# Side-chain changes in a nanobody against a META domain-containing protein

The target was a META domain-containing protein from Pseudomonadota.

Target sequence: MRALAGALFALSLAACATSAPPPGNVHLAGTSWLRVDDLDANPHGATMSFTAEGASGETGCNRWFSAVTQNGEALRFGNIGTTRRACLTGMQADTERNLLQALRATRYAHYDQDALVLLDEQQTVIARFNAQ

Starting nanobody, numbered sequentially rather than by an antibody scheme: QVKLQESGGGLVQPGESLTLSCAVSVRLSSIPAAGWYRQAPGKQREMVASIFSDGITYYLDSVKGRFTVSRDNTKNTVKLQMNSLKPEDTAIYYCNAVKLLSEDYAEYWGQGTQVTVSS

Predicted structure:
Amino acid sequence: MRALAGALFALSLAACATSAPPPGNVHLAGTSWLRVDDLDANPHGATMSFTAEGASGETGCNRWFSAVTQNGEALRFGNIGTTRRACLTGMQADTERNLLQALRATRYAHYDQDALVLLDEQQTVIARFNAQ
Amino acid sequence: QVKLQESGGGLVQPGESLTLSCAVSVRLSSIPAAGWYRQAPGKQREMVASIFSDGITYYLDSVKGRFTVSRDNTKNTVKLQMNSLKPEDTAIYYCNAVKLLSEDYAEYWGQGTQVTVSS
């Protein structure tokens, strides 16, 4: 009496595991940041805020502004302008110079947890910012 | 090109107030940074107040608490409210605005308006 070989048909639903979501673009527009890798006991902290078209902030001495070009984690600042007051102290002038150097050298940005990290063309970390 | 026209200067006594206004020839929403500079006779031009499109402001220390910079996108104007005026505030006041280009910026200046605070 009857043997029925059951043919197995697993339609594997390739429920393709979505591969890990692509690395998230750094979302910058509408965000504001305080530089934290260069603070000392007398804070002249530099800041950076983004809009859809550009960035601006405090250098520790003046206010700065720049166009921004972003594609994913690639990030560049255009030529950087500032307000033009003389700095009151050498430490303010140093804070300003160090920020502007970092901005000019920036080629990438990404989040490290809640921090924004700027990197140069060699992908070396050159600045670190916390959200404000 | 962006054109800037200042108005509201004049002669006042110490302790009085003035409001300077700057008409901007393009939509102010396209101007990420604007502000006021001043130049007294025989002195270098100095930043007085700046306002950015995100609302952040920056002031010369000697005017903090007395001066307020603001933007009116509806009227396309940048204003400087100057309270508690002192003789050292006497200067020509210049409106300044920045426009971002694709990898650069352009900076524009008005012709200035005289503010005189009698001594």

None of these binders was made or assayed; all structures and binding effects are predictions.

(1) Modeling suggested that, upon Asp104→Arg in CDR3, the binder lost much of its affinity for the target. Asp104 had rested against target Asn79 and formed a hydrogen bond with it. The arginine variant could not be placed reliably on the target, so its contacts were unknown, though a long, positive side chain may have fitted poorly here. The starting design remained the current lead.

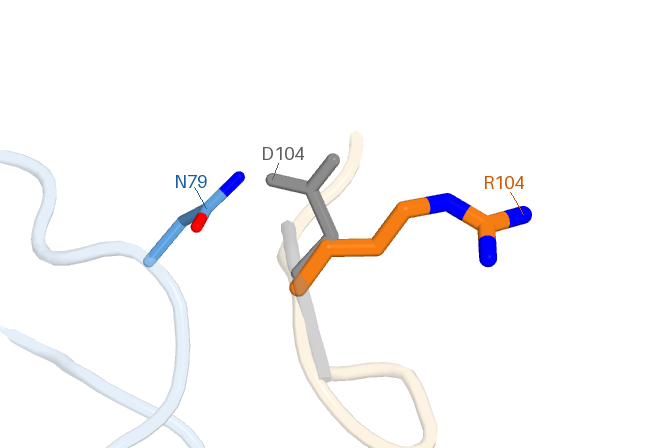
Asp104→Arg beside target Asn79, with the old side chain in gray, the new one in orange and the target in blue. Throughout, dashed lines are the polar contacts of just the one model drawn; the description keeps to bonds found in a majority of the models.

(2) The interaction made by the Leu101→Phe variant was predicted to keep about the strength of the current lead. Both side chains only grazed target Ala67, which suggested that this CDR3 position offered little surface for a larger hydrophobic group to cover. The change was not retained.

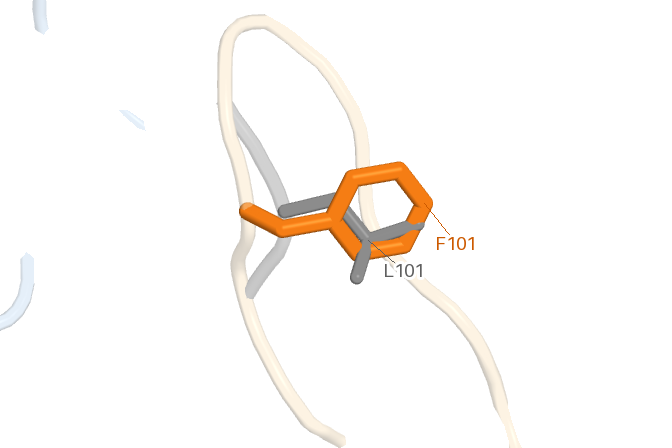
Leu101→Phe, with no target residue near enough to be drawn.

(3) The Ile56→Thr change in CDR2 was predicted to help binding. Threonine lay against target Arg63 just as isoleucine had, so the contacts alone did not explain the gain. A smaller, more polar side chain may have been a better neighbor for the charged arginine. This variant became the current lead.

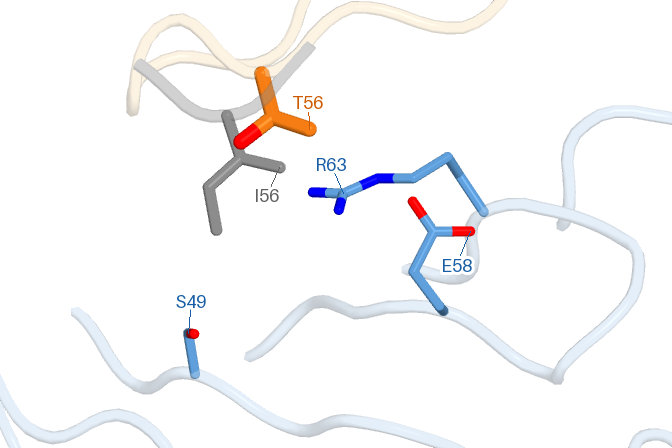
Ile56→Thr with target Ser49, Glu58 and Arg63.

(4) Given Tyr58→Asn in CDR2 and Tyr105→Val in CDR3, the variant was expected to fall far short of the current lead in binding the target. Tyr58 had contacted target Asn62, Arg63 and Arg85, with hydrogen bonds to Arg85 and the Cys61 backbone, while Tyr105 had covered target Phe65, Asn79, Ile80 and Gly81. The binder now adopted a different pose, in which Asn58 only brushed target Thr47, Glu58 and Gln132, and Val105 lay on target Phe65, Gly81, Thr82 and Thr83. Removing both rings probably left the original pose poorly supported, but the effects could not be separated. Neither change was kept.

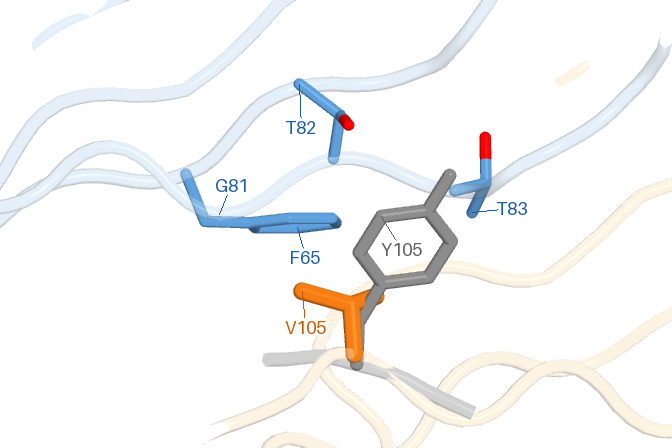
Tyr105→Val, with the previous binder overlaid on the new pose, beside target Phe65, Gly81, Thr82 and Thr83.

(5) When Ser50→Tyr in CDR2 and Leu100→Phe in CDR3 were introduced, the predicted verdict for binding was essentially no change. Tyr50 turned a marginal contact with target Thr83 into a close one. Phe100 kept leucine's contacts with target Glu53, Ser66 and Ala67 and also reached Gly54 and Phe65. The broader coverage brought no evident net benefit, and both changes were set aside.

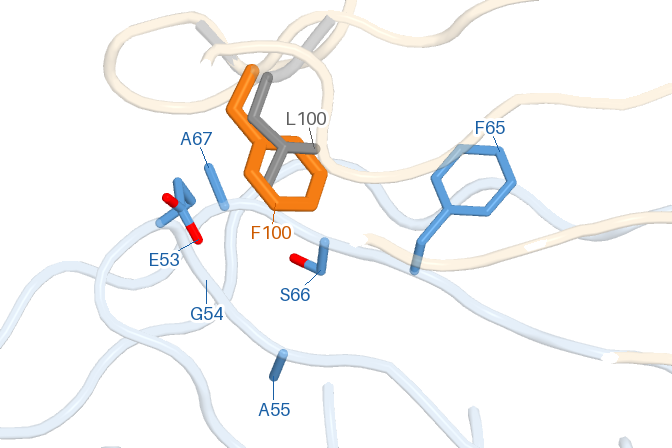
Leu100→Phe with target Glu53, Gly54, Ala55, Phe65, Ser66 and Ala67.

(6) Modeling suggested that, upon Val98→Ile in CDR3, the binder retained its affinity for the target. Both branched hydrophobic residues sat against target Phe65, although binder Leu100 lost its contact with target Ala67 in the variant. The extra methyl group appeared to be tolerated, and the current lead stood.

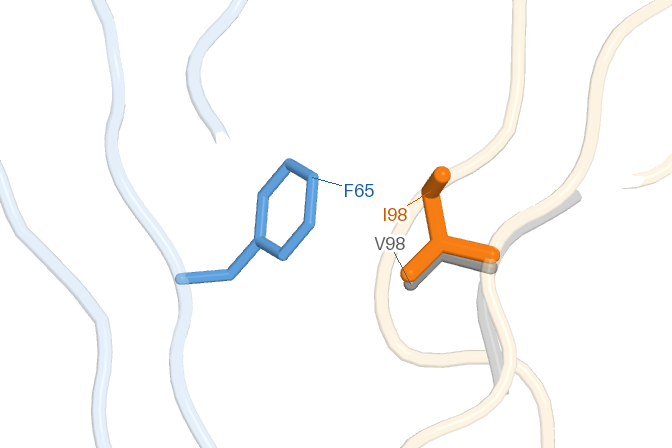
Val98→Ile beside target Phe65.

(7) The interaction made by the Phe52→His variant was computed to lose strength against the current lead. In CDR2, Phe52 had spanned target Ser56, Arg63 and Phe65, whereas histidine met only Arg63. Binder Ala33 gained contact with target Phe65, but the binder lost its Thr56 contact with target Arg63, its Tyr58 hydrogen bond to target Cys61 and its Asp61 salt bridge to target Arg85. The polar ring was probably a poor match for the nonpolar surface that phenylalanine had covered. The change was dropped.

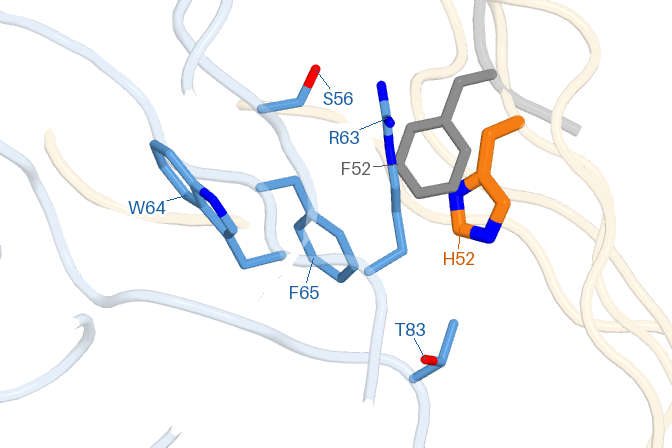
Phe52→His with target Ser56, Arg63, Trp64, Phe65 and Thr83.

(8) Together, the Tyr58→Asp and Val98→Ile changes were predicted to help binding. Asp58 exchanged the tyrosine's packing and hydrogen bonds for a salt bridge with target Arg85, and Ile98 stayed against target Phe65. Binder framework residue Tyr37 gained a hydrogen bond to the backbone of target Arg84, while binder Leu100 again parted from target Ala67. Because Val98→Ile alone had been neutral, the gain most likely came from Asp58 and its pairing with a positive charge, although a joint effect remained possible. The variant became the current lead, with both changes added to Thr56.

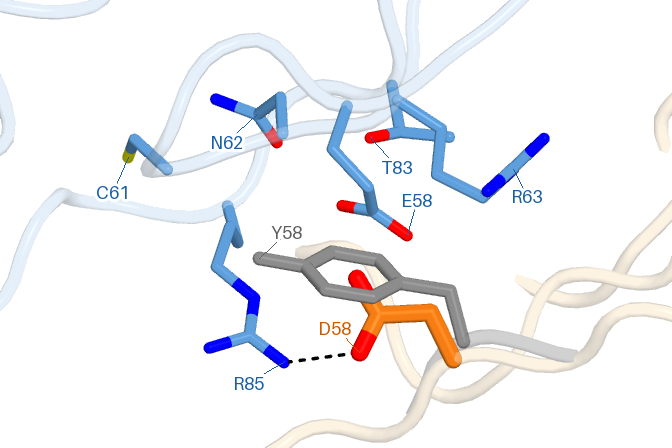
Tyr58→Asp with target Glu58, Cys61, Asn62, Arg63, Thr83 and Arg85.

(9) Given Ile98→Leu and Glu107→Phe in CDR3, the variant was expected to bind far more weakly than the current lead. Leu98 still met target Phe65, but Phe107 merely skimmed target Thr82 and Arg84, where glutamate had formed a salt bridge with Arg84. Binder Leu100 gained contact with target Phe65, while binder Phe52 and Thr56 separated from target Ser56 and Arg63, respectively. Loss of the charge pair was a plausible cause, but neither change was tried alone. Both were discarded.

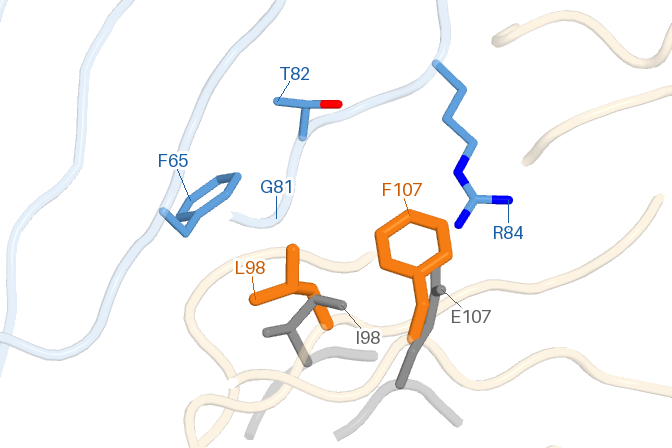
Ile98→Leu and Glu107→Phe with target Phe65, Gly81, Thr82 and Arg84.

(10) With Tyr59→Phe in CDR2 and Asp104→Ser in CDR3, the computed verdict for binding was no appreciable change. Binder residue 59 bonded to target Arg85 through its backbone, an interaction that survived removal of the hydroxyl. Ser104 reproduced aspartate's hydrogen bond and packing with target Asn79, suggesting that a short polar residue sufficed there without a negative charge. Neither change was carried forward.

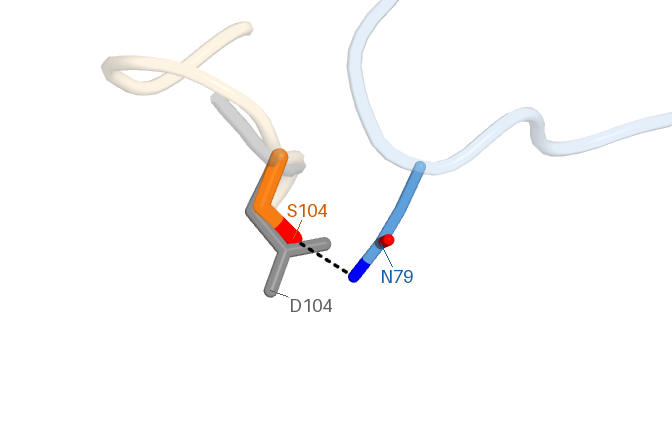
Asp104→Ser beside target Asn79.

(11) Modeling suggested that, upon Ala33→Asp in CDR1, the binder lost affinity for the target. Alanine had scarcely reached target Phe65, whereas aspartate pressed against it, and binder Phe52 lost contact with that ring. Binder Leu100 also left target Glu53, and binder Thr56 traded packing on target Arg63 for a hydrogen bond. Placing a carboxylate against an aromatic surface probably stripped it of water without supplying a partner. Ala33 was retained.

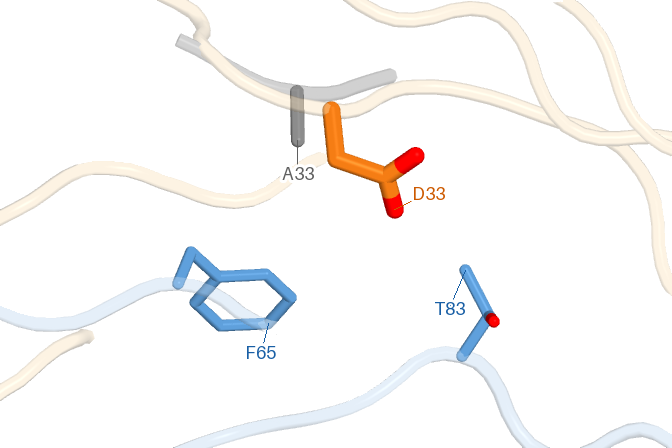
Ala33→Asp with target Phe65 and Thr83.

(12) The interaction made by the Ser29→Asp variant was predicted to be about as strong as that of the current lead. This CDR1 serine had lightly touched target Glu53, and aspartate made no persistent contact with the target. The position appeared to be peripheral, and the change was not adopted.

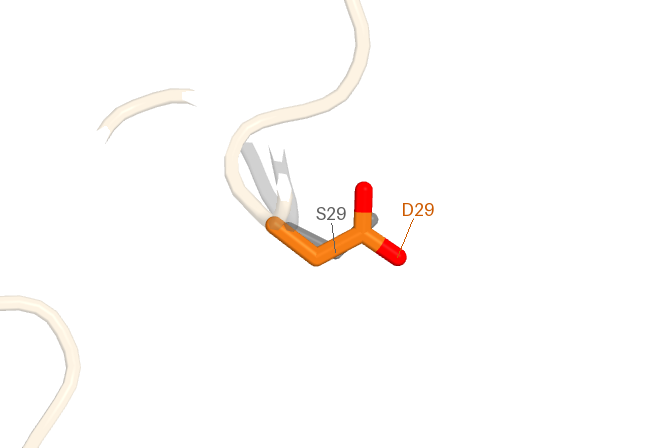
Ser29→Asp, with no target residue close enough to be shown.

(13) The Leu100→Trp change was predicted to hurt binding severely. Leucine had contacted target Glu53 and Ser66, and tryptophan added Gly54, Phe65 and Ala67. Elsewhere, the hydrogen bond from binder Tyr37 moved from the backbone of target Arg84 to that of Thr83, and binder Asp61 lost its salt bridge with target Arg85. At target Arg63, binder Thr56 switched from packing to hydrogen bonding and binder Asp58 came into contact. Phenylalanine had reached the same target residues in variant 5 with no net penalty, so the still bulkier indole may have displaced the rest of the interface. The current lead was unchanged.

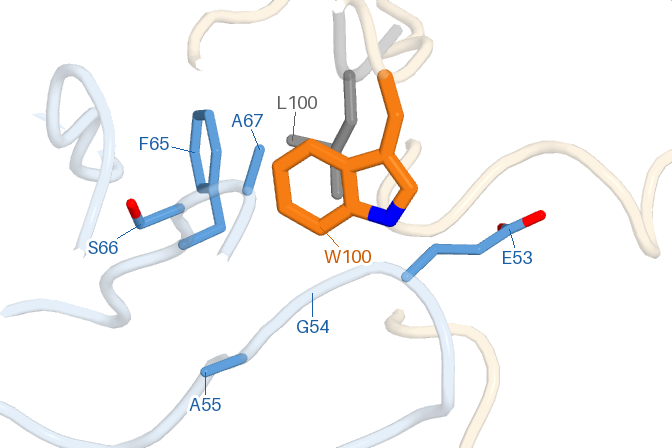
Leu100→Trp with target Glu53, Gly54, Ala55, Phe65, Ser66 and Ala67.

(14) Given Asp104→Glu, the variant was expected to fall short of the current lead in binding the target. Glutamate kept both the hydrogen bond and the packing with target Asn79, so the contacts did not account for the loss. Taken with the arginine and serine variants, the result suggested that a short side chain mattered more here than a negative charge. Asp104 stayed.

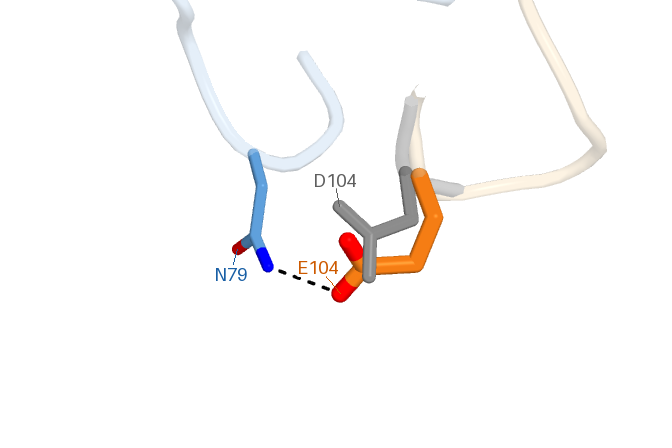
Asp104→Glu beside target Asn79.

(15) When Phe52→Met and Leu101→Ala were introduced, the predicted verdict for binding was little or no change. Met52 kept contact with target Arg63 but not Ser56 or Phe65, and binder Ala33 moved against target Phe65. Ala101, like leucine, only grazed target Ala67. Histidine at binder position 52 had given up the same direct contacts as methionine yet fared poorly, which suggested that hydrophobic character counted for more than a ring. Neither change was kept.

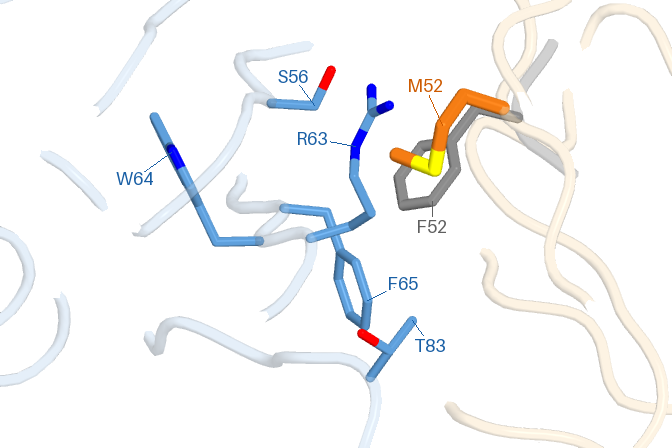
Phe52→Met with target Ser56, Arg63, Trp64, Phe65 and Thr83.

(16) Modeling suggested that, upon Pro32→Tyr in CDR1, the binder gained affinity for the target. Proline had made no lasting contact, whereas tyrosine lay against target Glu53, Ser56 and Phe65 and formed hydrogen bonds with Ser56 and the Ala55 backbone. Binder framework residue Met47 gained a backbone-to-backbone hydrogen bond with target Arg84. Target Arg85 lost its salt bridge with binder Asp61 but was also no longer near the like charge of binder Lys64. Tyrosine probably suited the site because it could both cover nonpolar surface and satisfy polar groups on the adjacent strand. This variant became the current lead.

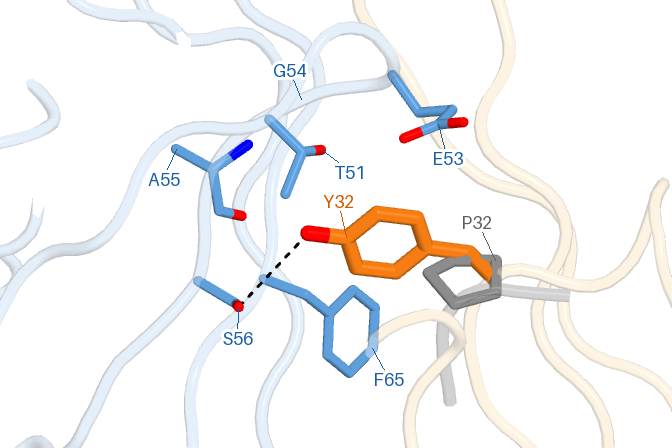
Pro32→Tyr with target Thr51, Glu53, Gly54, Ala55, Ser56 and Phe65.

The best design overall combined Pro32→Tyr, Ile56→Thr, Tyr58→Asp and Val98→Ile. It was predicted to bind far better than the starting nanobody, and its interface was modeled with confidence.

Final sequence: QVKLQESGGGLVQPGESLTLSCAVSVRLSSIYAAGWYRQAPGKQREMVASIFSDGTTDYLDSVKGRFTVSRDNTKNTVKLQMNSLKPEDTAIYYCNAIKLLSEDYAEYWGQGTQVTVSS

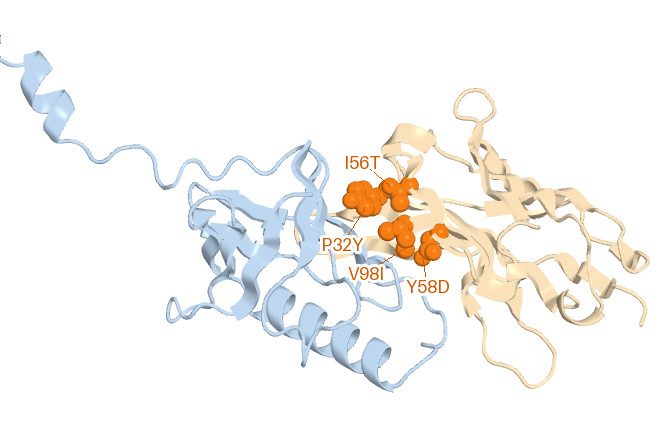
The final complex, with the target in pale blue, the binder in pale orange and the side chains that differ from the start as orange spheres.

Overall, the predictions favored a binder that surrounded target Phe65 with aromatic and hydrophobic side chains, here Tyr32, Phe52, Ile98 and Tyr105, with Tyr32 also supplying hydrogen bonds. Methionine at binder position 52 and valine at 98 appeared acceptable. Facing the target's arginines, they favored acidic or small polar binder residues: Asp58 at Arg85, Thr56 at Arg63 and, less certainly, Glu107 at Arg84. Target Asn79 was best matched by a short hydrogen-bonding residue, aspartate or serine, at binder position 104. Hydrogen bonds involving backbone atoms completed the interface, linking binder Tyr37 and Met47 to target Arg84, binder Tyr59 to target Arg85 and binder Glu103 to target Asn79.

On the binder, the predictions disfavored long side chains at 104, tryptophan at 100, histidine at 52 and aspartate at 33. They also disfavored the paired changes that removed Tyr105 or Glu107, while changes at the peripheral positions 29 and 101 offered no expected gain in binding.